Changes to a minibinder against a HigA family antitoxin

The target was the HigA family addiction module antitoxin from Thalassobaculum sp.

Target sequence: MVVTLSSSVEVPTDRNRHPGEVLADELAALGMSVAALARASGIPSTYLAEIVASRRPVTPEIALRLADSVGPSARFWLSLQASHDRAAHHHAIRPRDRRAG

Starting binder sequence: SPLREVDIELTEEEVRELLRRFKRYLKEFERREREGLPPSPDGPYIYLTFYPRSGPVRFRVNKEEAKAMIRELERLLKELEAQ

All structures and binding outcomes described here were computed, and none was measured.

The first mutant, L3G, changed a leucine in the binder's first strand that lay against target Val9 and Glu10. Its predicted affinity fell far below that of the starting design, which remained the template. The model could not place the mutant reliably. Glycine probably cost both side-chain contact and strand stiffness.

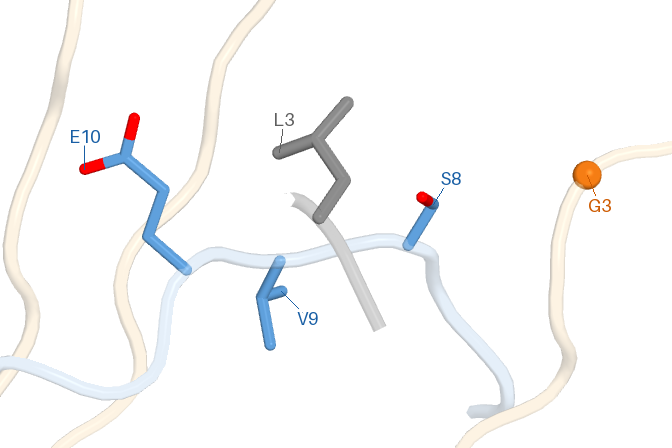
L3G is overlaid on the template pose near target Ser8, Val9 and Glu10, with the old side chain gray, the new residue orange and target residues blue. These views use one predicted model apiece and draw its polar contacts as dashes; a bond that most other predictions lack is treated as absent in the text.

E9D shortened a first-strand glutamate that only grazed target Val2, Val3 and Thr4. When it was introduced, predicted binding weakened, and no dependable complex emerged. Since the charge was preserved, aspartate's poorer fit to a strand was a plausible cause.

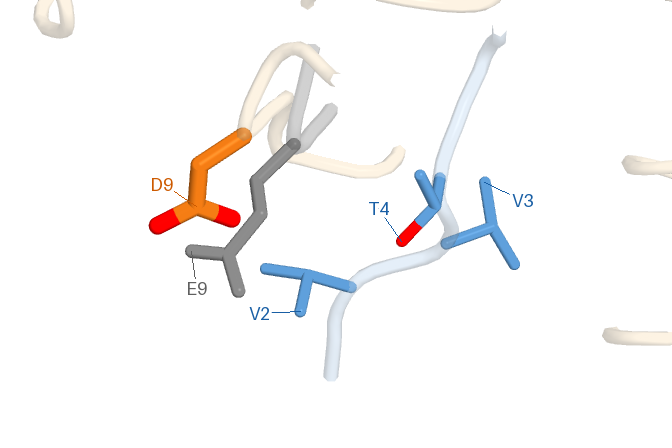
E9D is overlaid on the template pose beside target Val2, Val3 and Thr4.

E5S+R24M+P41Y spanned three parts of the binder. Arg24, in the first helix, contacted target Leu30 and Val70 and hydrogen-bonded to the Val70 backbone. Strand residue Glu5 brushed target Ser7 and Ser8, and loop residue Pro41 brushed target Ala28. The combination appeared to compromise modelled binding severely, leaving the pose uncertain. Methionine could not have kept arginine's hydrogen bond, but no single change could be blamed.

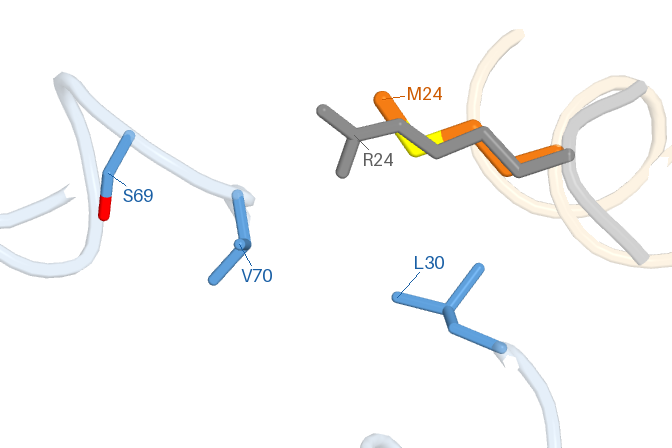
R24M is overlaid on the template pose near target Leu30, Ser69 and Val70.

F59D replaced a third-strand phenylalanine that rested on target Leu5 and Val9. With it, the binder's predicted hold loosened greatly, and its position was unresolved. Putting a carboxylate against two hydrophobic side chains probably sacrificed packing and added a desolvation cost.

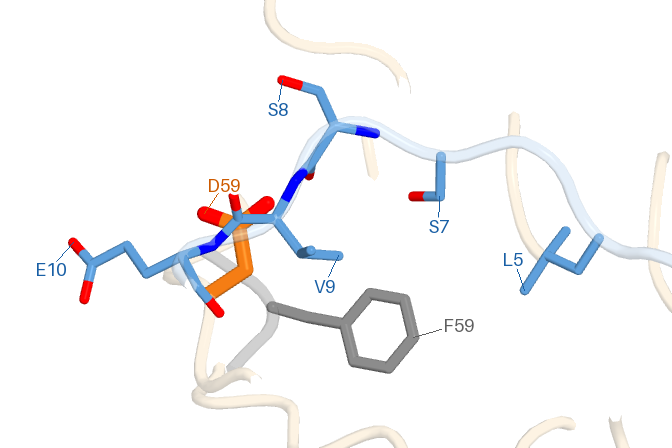
F59D is overlaid on the template pose near target Leu5 and Val9.

Y25R changed a first-helix tyrosine that hydrogen-bonded to target Glu26 and lay across Glu26, Ala29 and Leu30. By the model's reckoning, this mutant was a weaker binder than the template. It gave no trustworthy pose. Although arginine might have paired with the glutamate, the ring probably suited this partly nonpolar patch better.

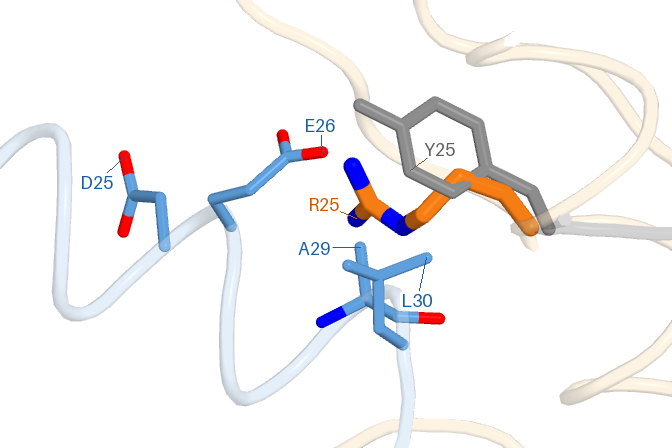
Y25R is overlaid on the template pose beside target Glu26, Ala29 and Leu30.

L10I altered a first-strand leucine that shared a backbone hydrogen bond with target Val3 and touched Leu5. It was a loss for predicted binding, with no reliable contacts to inspect. Both residues are hydrophobic, so branching nearer the backbone may have spoiled the fit.

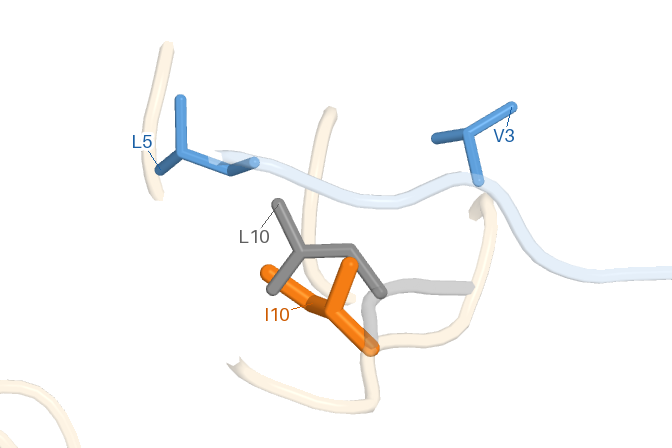
L10I is overlaid on the template pose next to target Val3 and Leu5.

In E17T+E28L+L48E, the binder's first-helix Glu17 had contacted target Pro72, and Glu28 had met target Leu30 and Gly31. Second-strand Leu48 had scarcely reached target Glu26. The computed affinity trailed the template's by a wide margin, and the docking was uncertain. Lost helix contacts or a new charge near target Glu26 could have contributed, but these were not tested separately.

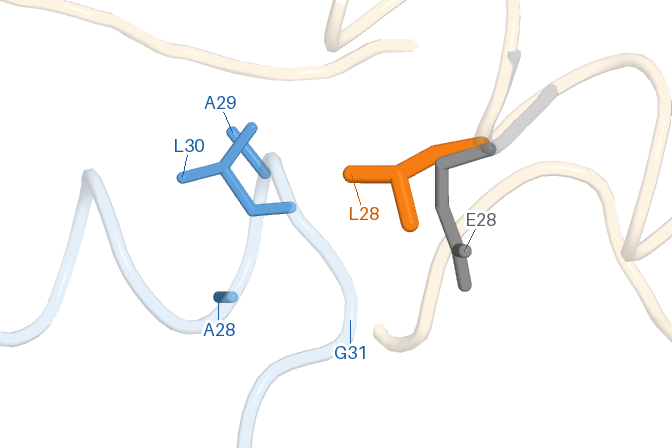
E28L is overlaid on the template pose near target Leu30 and Gly31.

E9P returned to the strand glutamate that skimmed target Val2, Val3 and Thr4. With proline introduced into the template, modelled binding weakened. Pro9 lightly touched target Met1 and Val2. Binder Ile8 and Pro56 gained contacts with target Leu5 and Arg15, respectively, and binder Glu17 hydrogen-bonded to the target Ser73 backbone. However, binder Leu3, Arg24 and Glu28 lost their respective contacts with target Glu10, Leu30 and Gly31. Proline, like aspartate, is a poor strand former, which suggested that position 9 mattered mainly for backbone shape.

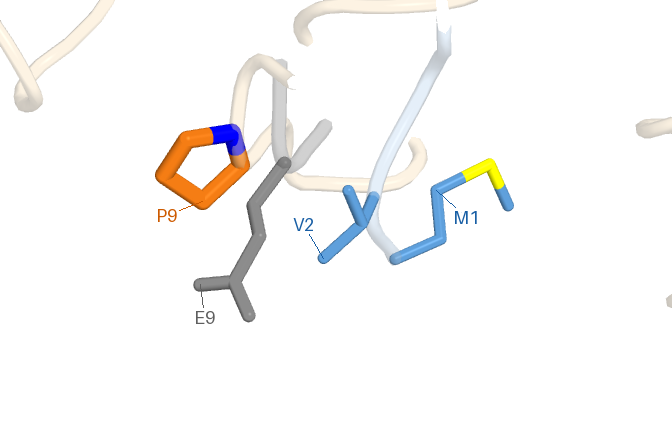
E9P is shown near target Met1 and Val2, with the template overlaid on the mutant pose.

D7Y replaced a first-strand aspartate that touched target Thr4 and hydrogen-bonded to Ser6. In the prediction it appeared to damage binding badly, and the placement was unreliable. The ring may have been too large to reproduce that short polar link.

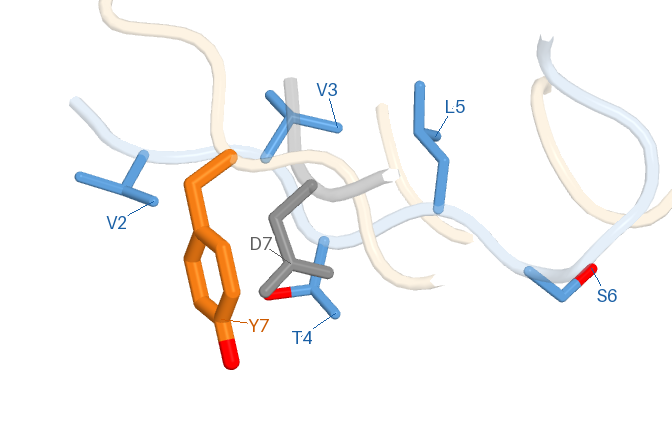
D7Y is shown with target Thr4, Leu5 and Ser6.

D7F put phenylalanine in place of the same aspartate beside target Thr4 and Ser6. The binder's computed hold loosened sharply, again without a settled pose. This side chain had no means of keeping the hydrogen bond, which probably contributed.

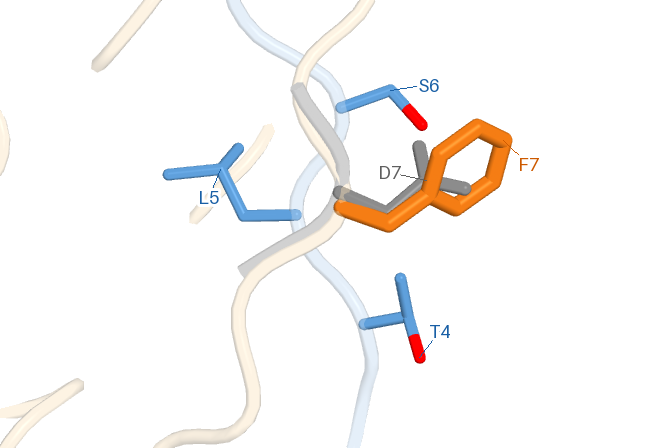
D7F is overlaid on the template pose beside target Thr4, Leu5 and Ser6.

D7R presented a long, positive side chain to those same target residues. The model rated it a far weaker binder than the template and could not position it securely. Together, the three replacements suggested that this site favored a compact hydrogen-bond acceptor.

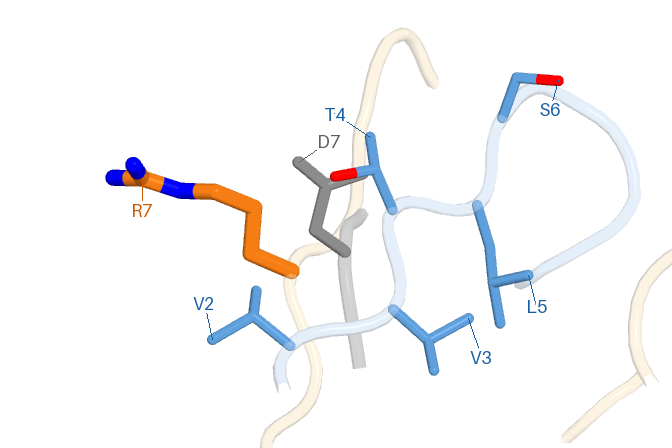
D7R is shown with target Thr4, Leu5 and Ser6.

L18V shortened a first-helix leucine in marginal contact with target Leu5. It was a predicted loss for binding, and the starting design stayed the template. The mutant's pose was doubtful, and so slight an original contact explained little. Valine may instead have disturbed the binder's own helix or core.

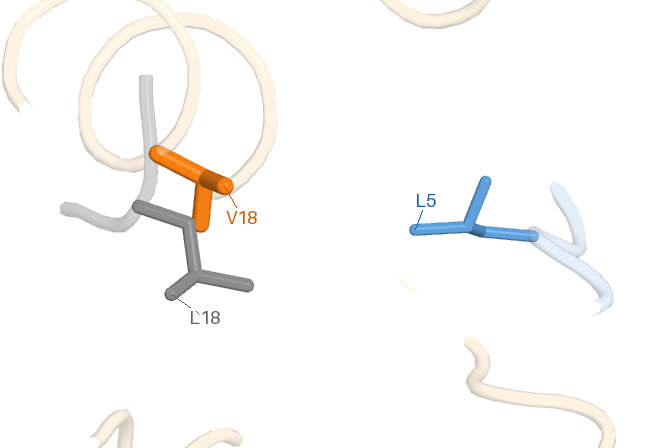
L18V is shown near target Leu5.

E65K reversed the charge of a second-helix residue that had no persistent target contact. Its predicted affinity far exceeded that of the starting design, and it became the template. Lys65 hydrogen-bonded to target Ser7. Binder Pro2 also gained a backbone hydrogen bond with target Val11, while binder Tyr47 and Thr49 met target Glu10 and Val22, respectively. Packing was lost between binder Tyr25 and target Glu26, and between binder Pro56 and target Pro12. The long lysine probably helped secure the target's N-terminal strand.

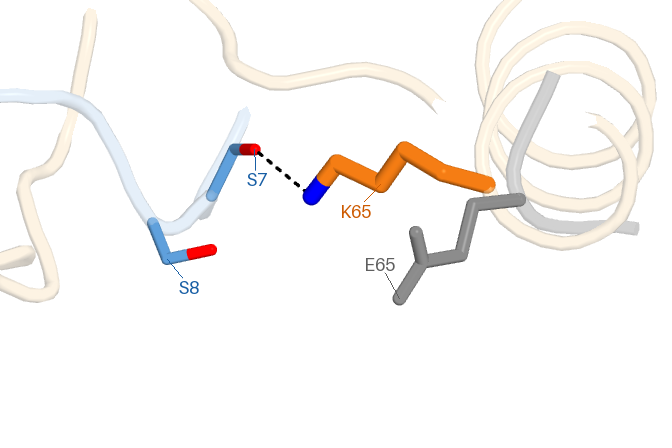
E65K is shown with target Ser7 and Ser8.

L3E+E5W+R20Y changed two first-strand residues, Leu3 against target Val9 and Glu10, and Glu5 against target Ser8, along with first-helix Arg20, which made no lasting target contact. When these were introduced, predicted binding improved, and all three were carried forward. Glu3 hydrogen-bonded to target Ser8 and touched Ser8 and Val9, Trp5 lay along target Ser6, Ser7 and Ser8, and Tyr20 remained unengaged. Binder Lys65 gained a hydrogen bond to the target Ser8 backbone, while binder Phe59 lost contact with target Ser7. Broader coverage of the serines was a plausible reason, though no change was tested alone.

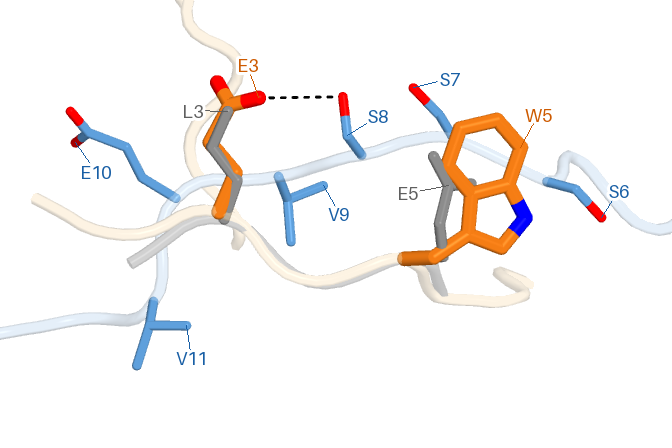
L3E+E5W is shown alongside target Ser6 through Val11.

E3Q+K65P+L76Y altered the strand glutamate beside target Ser8 and Val9, plus two second-helix residues. Lys65 had hydrogen-bonded to target Ser7 and Ser8, and Leu76 had rested against target Val3 and Leu5. The set appeared to compromise computed binding severely, yielded no credible pose and was dropped. Proline would have removed lysine's hydrogen bonds and might have strained the helix, while tyrosine might have crowded the hydrophobic contact, but their effects could not be separated.

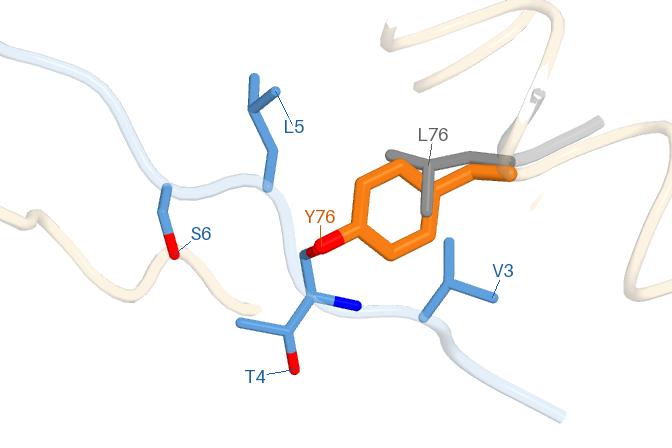
L76Y is overlaid on the template pose near target Val3 and Leu5.

I46A trimmed a second-strand isoleucine that touched target Ala29. With it, the binder's predicted hold tightened, and the change was kept. Ala46 still touched target Ala29, so the contacts did not explain the gain. The smaller side chain may simply have fitted more easily against the target helix.

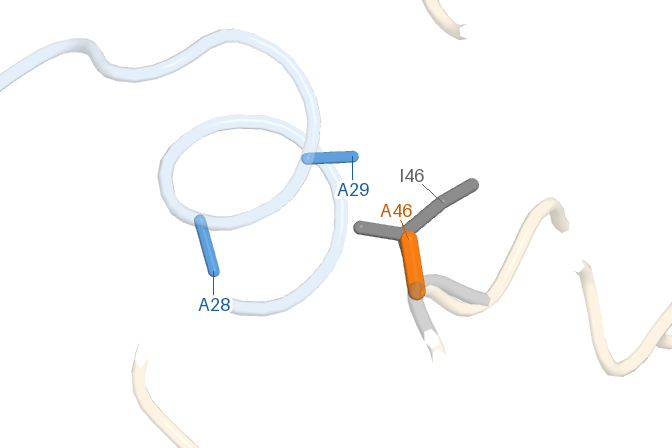
I46A is shown beside target Ala28 and Ala29.

The best design overall carried L3E+E5W+R20Y+I46A+E65K. It was predicted to bind far better than the starting design, with a confidently modelled interface.

Final binder sequence: SPERWVDIELTEEEVRELLYRFKRYLKEFERREREGLPPSPDGPYAYLTFYPRSGPVRFRVNKEKAKAMIRELERLLKELEAQ

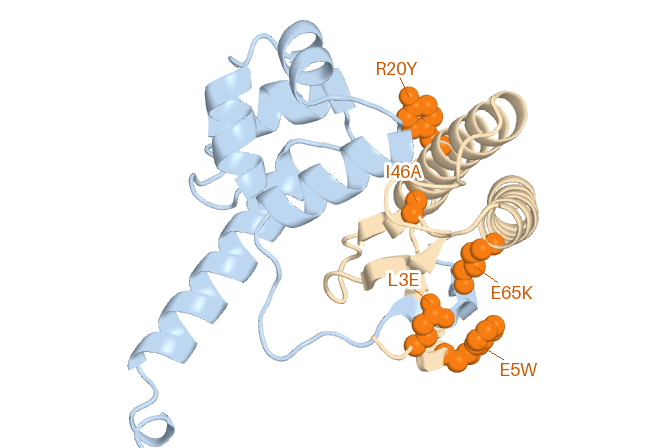
The final complex is shown with the target pale blue, the binder pale orange and the side chains that differ from the start as orange spheres.

Overall, the predictions favored a binder that paired with the target's N-terminal strand, through backbone hydrogen bonds from binder positions 2, 4, 6, 8 and 10. Hydrophobic binder residues Leu10, Phe59, Met69, Leu76 and Leu80 covered target Val3, Leu5 and Val9. The target's serines were best met by a compact acceptor at binder position 7, a long donor at 65 and, as part of a combined change, Glu3 and Trp5.

Against the target's helices, the favored binder had tyrosine at 25, a small residue at 46, Arg24 bonded to the target Val70 backbone, and Tyr51 against target Phe76 and Leu80. Binder Arg21 formed a salt bridge with target Glu26, as did binder Arg58 with target Glu10 and Asp25, although positions 21, 51 and 58 were never varied. The predictions disfavored poor strand formers at binder positions 3 and 9, bulky residues at 7, aspartate at 59, arginine at 25, and even conservative β-branched replacements for the leucines at 10 and 18.